The target is the polymerase beta nucleotidyltransferase domain-containing protein from Eubacteriales.

Target sequence: MKKINDTKDTVLQKIKEIAMKHEIKRVILFGSRARGDNSDVSDYDIAIHASSLTELEKTLFYHDIDEIETLKKIDIVYIDAETDKEFLYNISRDGVIIYE

Starting nanobody, numbered sequentially like the target: DVQLVESGGGLVQPGGSLRLSCAASGRTFSDRIMGWFRQAPGKEREFIGAISRRGGKTYYAVSEKGRFTISRDNSKNTLYLQMNSLRPEDTAVYYCAAITLGGGIKYFEYQLYWGQGTLVTVSS

In silico complex, binder last:
């Protein structure tokens, strides 16, 4: 899985900053923006590793993501032990790590 | 600080409905994320869900199965929990909470301000 150390995308930078404040272990971009076939208005598809977080803590992370000022949709998927294995395979193939 | 008073609990039959209210006093109801929790006998306090400051977004715990709806009325400083299709396992003390995010730059911090709770008993 590829990694992005620096990004000029202001939405991704804000997601990274929020993840750091919420002690998220890893943030993965997937979907069209990860593959590079996106438009400027495409959704942000974001997977997070959050197995150590309570339901309240996940909710507070999600709330802060919702507060990002953007017209683009940010879709968050929480990855845990019950996550569909076909989905895990797809993001391991196509995903890009933006924070860990 | 904020003071929270839950009401609307009581005895209800399985399959019934109940609406809980949480009246807030203090400086900043409309500036706070609000949540509902419950504590069944012998169990730890369980998160039910939360609602954004302006009421435009609601968040529910994964274990919640779509029977509960959280709403707020900022003009009345009141938080609500609508509970439908109640089951005996919903018997618990229900708490509202005001959630305040802390100031730590590197680490996520939050604080909860609790009400006194209201008892809901679901029994035939």
């Amino acid at each position: 899985m590829k990694k992005i150390n620096d990004t000029k995308d202001t939405v991704l930078q804000k997601i990274k900053e929020i993840a750091m404040k919420h002690e998220i272990k890893r943030v993965i971009l997937f979907g069209s923006r990860a593959r590079g076939d996106n438009s400027d208005v495409s959704d942000y598809d974001i997977a997070i590793h959050a197995s150590s977080l309570t339901e309240l803590e996940k909710t507070l992370f999600y709330h802060d993501i919702d507060e990002i000022e953007t017209l683009k949709k940010i879709d968050i998927v929480y990855i845990d032990a019950e996550t569909d294995k076909e989905f895990l395979y797809n993001i391991s193939r196509d995903g890009v790590i933006i924070y860990e | 600080d904020v003071q929270l008073v839950e009401s609307g609990g009581g005895l209800v039959q399985p399959g019934g409905s109940l609406r809980l209210s949480c009246a807030a006093s203090g400086r900043t109801f409309s500036d706070r994320i609000m949540g509902w929790f419950r504590q069944a006998p012998g169990k730890e306090r369980e998160f039910i869900g939360a609602i954004s400051r302006r009421g435009g977004k609601t968040y529910y715990a994964v274990s919640e199965k779509g029977r509960f709806t959280i709403s707020r009325d900022n003009s009345k400083n009141t938080l609500y929990l609508q509970m439908n299709s109640l089951r005996p396992e919903d018997t618990a003390v229900y708490y509202c909470a005001a959630i305040t995010l802390g100031g730590g730059i590197k680490y996520f911090e939050y604080q909860l301000y609790w009400g006194q709770g209201t008892l809901v008993t679901v029994s035939s």

Every structure and binding verdict here comes from prediction, not measurement.

The first variant puts asparagine in place of the binder's Tyr59, a CDR2 residue that lies against target Thr59, Tyr62 and His63 and hydrogen-bonds to Asp66. The edit is expected to lower affinity, so the starting design remains the current lead. No reliable binding mode emerges, probably because a short amide cannot cover the helical surface that the ring spans.

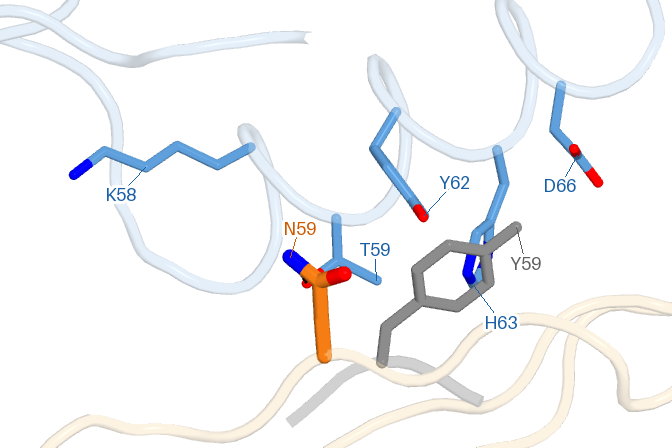
Asparagine (orange) in place of Tyr59 (gray), with target Thr59, Tyr62, His63 and Asp66 (blue). These views use one predicted model apiece and draw its polar contacts as dashes; the discussion ignores those that don't recur across predictions.

Next comes arginine in place of Phe108, a CDR3 residue resting on target His22 and Leu60. In the model this appears beneficial to binding, and it is kept. Arg108 forms a salt bridge with target Glu23, suggesting that this polar edge suits a long cation better than a ring.

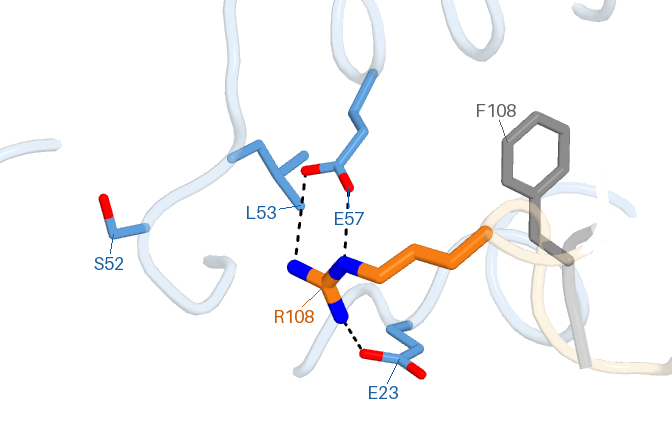
Arginine in place of Phe108, with the earlier binder overlaid on the new pose, near target Glu23 and Glu57.

Glycine in place of Arg54 in CDR2 is paired with leucine in place of Ile105 in CDR3. The arginine only grazes target Glu67, and the isoleucine target Lys21 and His22. The predicted verdict is essentially unchanged binding, and neither edit is kept. Gly54 has no lasting contact and Leu105 brushes target Lys21, consistent with both original side chains being peripheral.

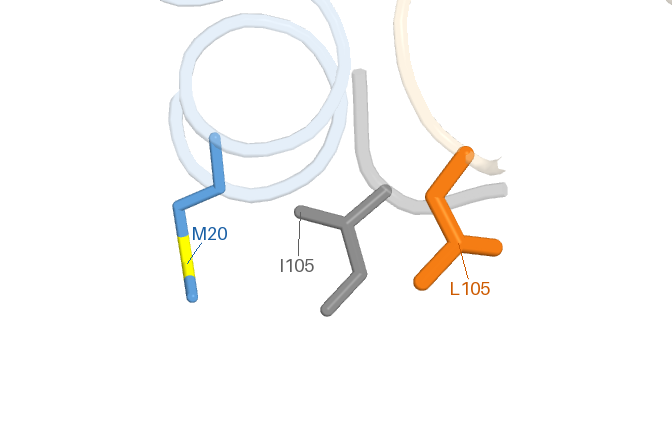
Leucine in place of Ile105, near target Met20.

The next variant has tyrosine in place of Arg32 in CDR1, with leucine in place of Gly102 and serine in place of Gly103 in CDR3. None of the old residues steadily touches the target. With these edits, predicted affinity rises, and all three join the current lead. The new residues also lack steady contacts, but binder Arg108 now lies against target Lys21 and His22 and makes a backbone-to-backbone hydrogen bond with that lysine. Replacing two glycines may favor a useful loop shape, though no single edit can be credited.

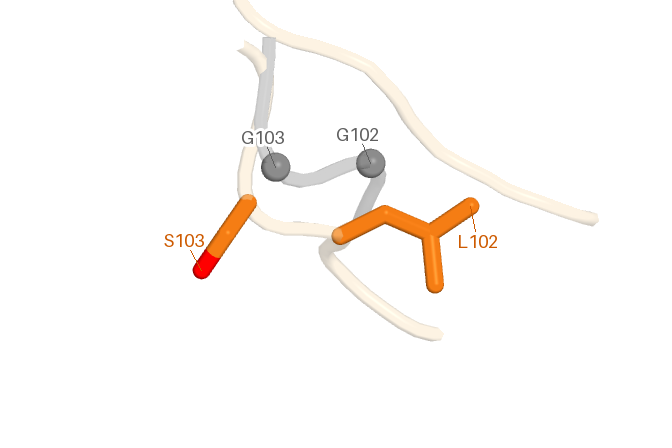
Leucine in place of Gly102 and serine in place of Gly103, with no target residue near enough to draw.

Another variant combines arginine in place of Lys57 in CDR2 with leucine in place of Gly104 and lysine in place of Arg108. Lys57 touches target Asp66, and Gly104 has a backbone hydrogen bond to target Lys21. Arg108 engages target Lys21 and His22, and its salt bridge is now with Asp64. Carrying these edits, the binder is predicted to be greatly impaired relative to the current lead. Arg57 gains a salt bridge with target Asp66, but Leu104 and Lys108 make only glancing contacts. The lost CDR3 bonds probably outweigh the gain, even with the charge at 108 preserved.

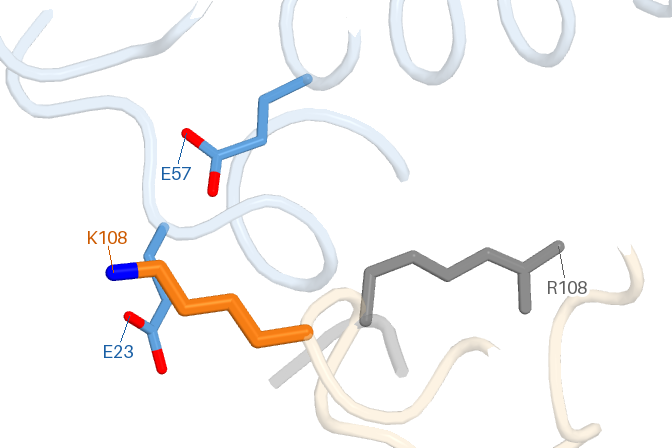
Lysine in place of Arg108, with the earlier binder overlaid on the new pose, near target Glu23 and Glu57.

Glutamine in place of Tyr59 is tried with glutamate in place of Tyr107. The first tyrosine spans the target helix from Thr59 to Asp66, and the second, in CDR3, leans on target Glu23. The pair is expected to lower affinity sharply. The complex cannot be modelled with confidence, but losing both rings and setting an acid near target Glu23 are plausible causes.

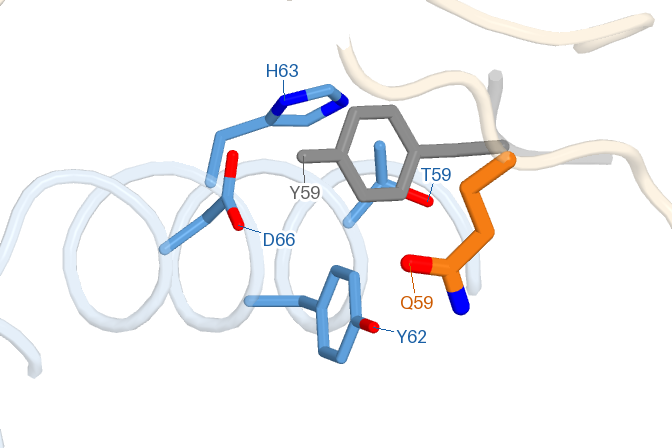
Glutamine in place of Tyr59, with target Thr59, Tyr62, His63 and Asp66.

A further variant carries alanine in place of Ser52 and leucine in place of Arg53 in CDR2, plus asparagine in place of Leu112 in CDR3. Arg53 forms a salt bridge with target Glu67, while the serine and leucine skim target His63 and Leu56, respectively. The combination appears strongly detrimental to modelled binding. Leu53 and Asn112 hold no steady contact, and binder Tyr110 leaves target Leu56. The missing salt bridge is a likely contributor, although a new one forms between binder Lys57 and target Asp66.

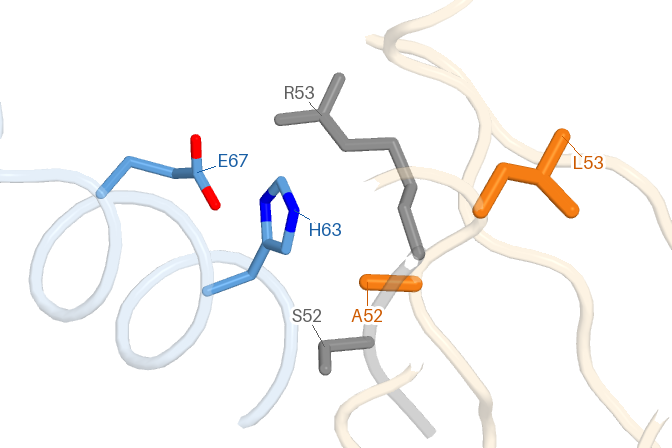
Leucine in place of Arg53 and alanine in place of Ser52, with target His63 and Glu67.

Leucine in place of Ile33 in CDR1 comes with aspartate in place of Leu101 and phenylalanine in place of Gly104 in CDR3. The old residues meet target His63, Leu60 and Lys21, respectively. The computed verdict is roughly unchanged binding, and the current lead stands. Leu33 still covers target His63, but Asp101 leaves target Leu60, Phe104 lacks the backbone bond, and Arg108 loses its salt bridge. Binder Phe37 gains contact with target Leu56, yet the contacts do not readily explain such tolerance.

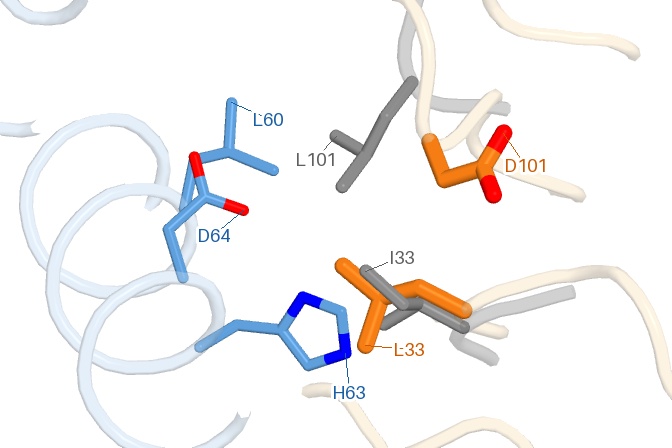
Aspartate in place of Leu101 and leucine in place of Ile33, with target Leu60, His63 and Asp64.

Next are serine in place of Ile33, tyrosine in place of Ala50 and alanine in place of Ile99, one in each CDR. Ile33 rests on target His63, Ala50 just reaches target Thr59, and Ile99 grazes target Leu56 and Leu60. With these edits, predicted affinity falls steeply. No dependable pose results; the two smaller residues may leave gaps while the tyrosine crowds the helix.

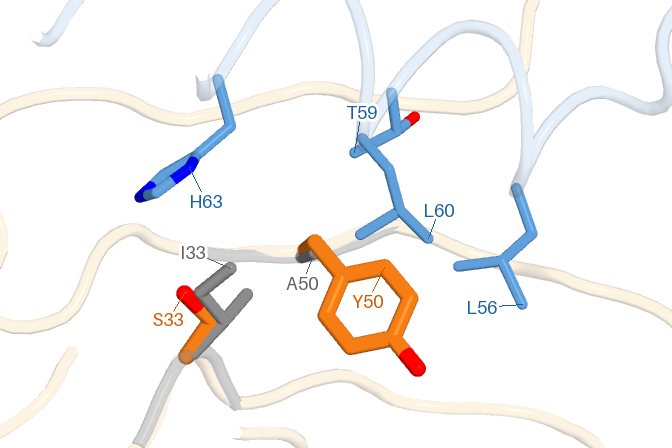
Tyrosine in place of Ala50 and serine in place of Ile33, overlaid on the earlier pose, with target Leu56, Thr59, Leu60 and His63.

Tyrosine in place of Arg108 is combined with arginine in place of Tyr110. Arg108 engages target Lys21, His22 and Asp64, while Tyr110, also in CDR3, covers target Leu56 and Leu60. Carrying both edits, the binder is predicted to bind less well than the current lead. Tyr108 finds no steady partner, and Arg110 retains only target Leu60. The exchange seems to put the ring where charge is useful and the charge on a hydrophobic patch.

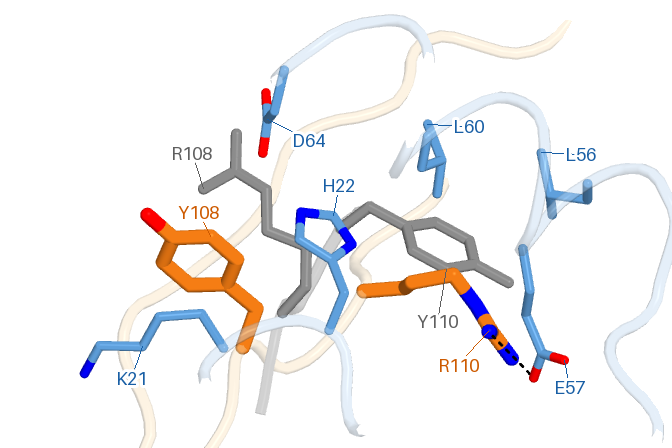
Tyrosine in place of Arg108 and arginine in place of Tyr110, with target Lys21, His22, Leu56, Leu60 and Asp64.

Asparagine in place of Tyr59 is now tried on the current lead, where the tyrosine still contacts target Thr59, Tyr62, His63 and Asp66. The edit is expected to lower affinity greatly. Again the pose is uncertain, suggesting that the edits adopted since cannot make up for this ring.

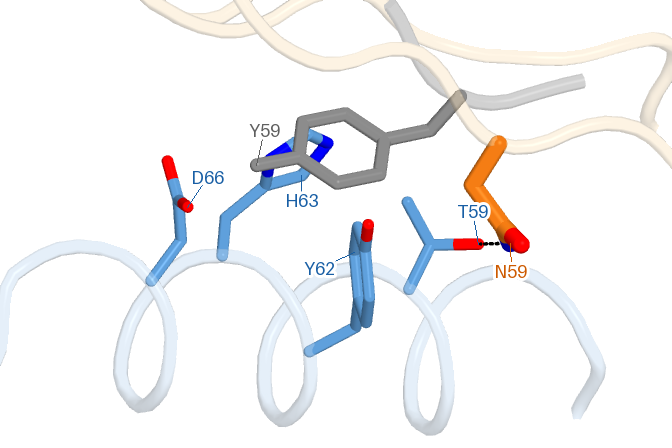
Asparagine in place of the current lead's Tyr59, with target Thr59, Tyr62, His63 and Asp66.

A CDR3 variant has tyrosine in place of Leu101, tryptophan in place of Tyr107 and aspartate in place of Leu112. The old residues touch target Leu60, Glu23 and, faintly, Leu56, respectively. The set appears highly detrimental to predicted binding. Tyr101 nevertheless hydrogen-bonds to the backbone of target Leu60, and Trp107 spreads over target Lys21, His22, Glu23 and Glu57. Meanwhile binder Arg108 loses target Lys21 and His22, and Asp112 has no stable contact. The larger rings may displace the arginine, or the new acid may be costly near an acidic surface.

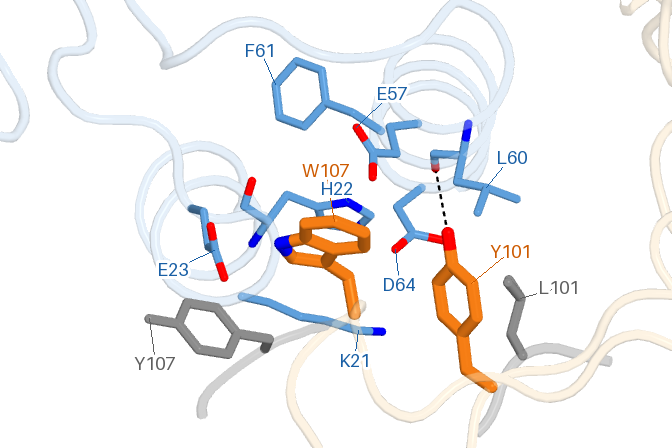
Tryptophan in place of Tyr107 and tyrosine in place of Leu101, with target Lys21, His22, Glu23, Glu57 and Leu60.

Proline in place of Ile33 alters only the CDR1 residue that meets target His63. The predicted verdict is greatly reduced binding. No trustworthy pose is found. Proline lacks an amide hydrogen and constrains the backbone, so it may distort the local structure as well as remove packing.

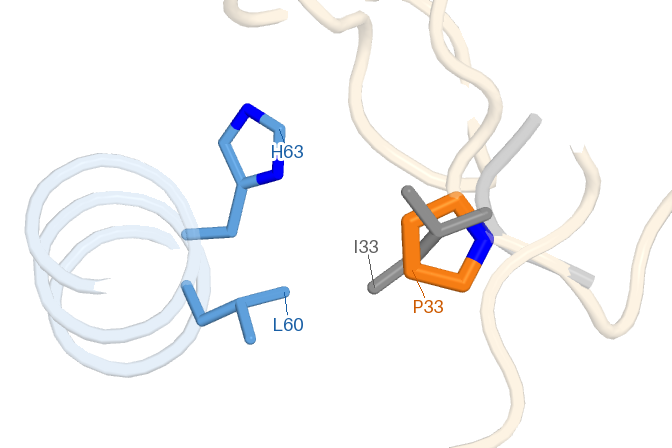
Proline in place of Ile33, with target Leu60 and His63.

Aspartate in place of Gly56 in CDR2 accompanies glycine in place of Ile105. Gly56 has no regular partner, and Ile105 only brushes target Lys21. With this pair, computed affinity rises, and both edits are carried forward. Asp56 makes no steady contact, while Gly105 gains a backbone hydrogen bond to target Lys21. Shedding the side chain may let the loop approach more closely than isoleucine or leucine allows, although the two edits are not tested apart.

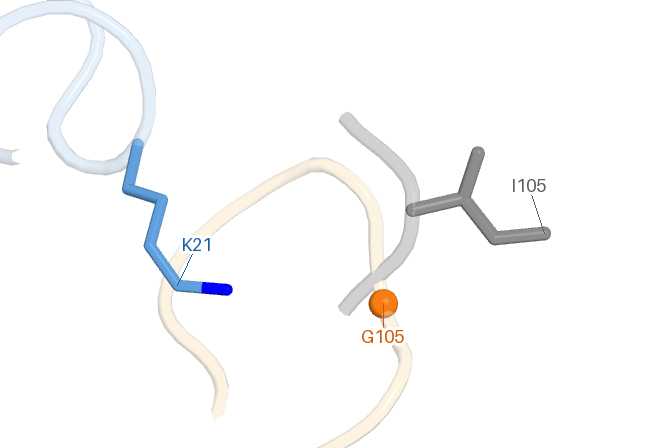
Glycine in place of Ile105, with target Lys21.

Alanine in place of Gly105 is then paired with aspartate in place of Tyr110. The glycine bonds to target Lys21, and the tyrosine covers target Leu56 and Leu60. Carrying these edits, the binder is severely impaired in modelled binding relative to the current lead. The pose shifts, Asp110 has no lasting contact, and both Ala105 and Arg108 lack the backbone bonds to target Lys21. A carboxylate probably suits the leucines poorly, and the added methyl may also hinder the loop.

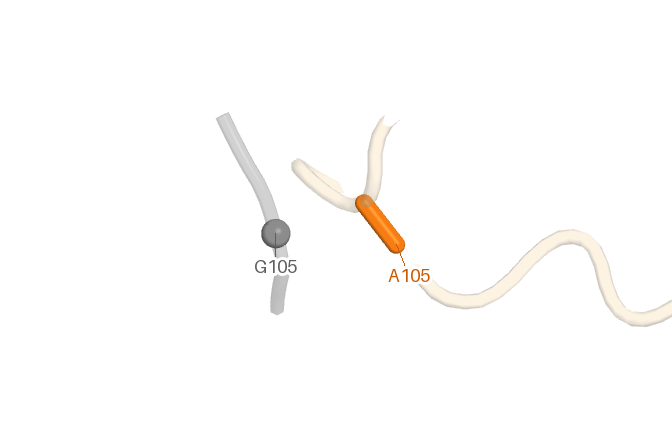
Alanine in place of Gly105, with no target residue near enough to draw.

Arginine in place of Tyr110 is also tried alone, replacing the ring over target Leu56 and Leu60. The edit is expected to lower affinity substantially. Arg110 keeps only target Leu60, and the binder moves, separating its Ala61, Leu101 and Tyr107 from target Glu55, Leu60 and Glu23, respectively. The tyrosine therefore seems to help position the wider interface.

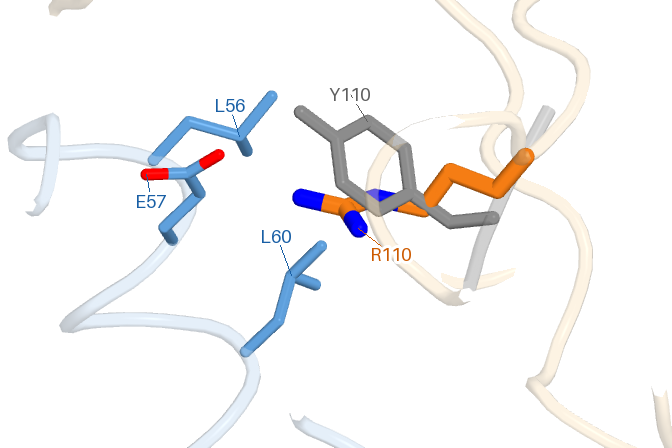
Arginine in place of Tyr110, with the earlier binder overlaid on the new pose, near target Leu56, Glu57 and Leu60.

The best design overall carries Tyr32, Asp56, Leu102, Ser103, Gly105 and Arg108. It is predicted to bind far better than the start, and its interface is modelled with confidence.

Final sequence: DVQLVESGGGLVQPGGSLRLSCAASGRTFSDYIMGWFRQAPGKEREFIGAISRRGDKTYYAVSEKGRFTISRDNSKNTLYLQMNSLRPEDTAVYYCAAITLLSGGKYREYQLYWGQGTLVTVSS

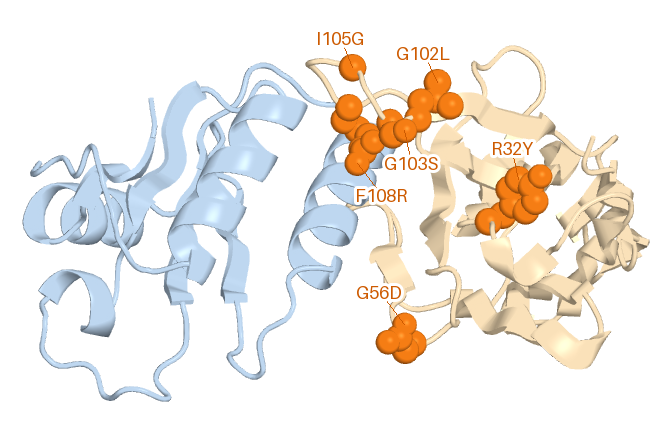
The final complex, with the target pale blue, the binder pale orange and side chains that differ from the start as orange spheres.

The predictions favor a binder that covers the target's helix from Glu55 to Glu67 with aromatic and aliphatic side chains. Binder Tyr59 and Tyr110 have the clearest support, along with isoleucine, or perhaps leucine, at 33. Framework Phe47, Ala61 and Val62 sit around target Glu55, though no variant tests them.

Around this core, the models favor arginines at binder positions 53 and 108, paired with target Glu67 and Asp64, and a CDR3 backbone that reaches target Lys21 through Gly105 and Arg108. They disfavor small amides at 59, charge at 110, proline at 33, and bulkier CDR3 combinations that gain contacts while displacing Arg108.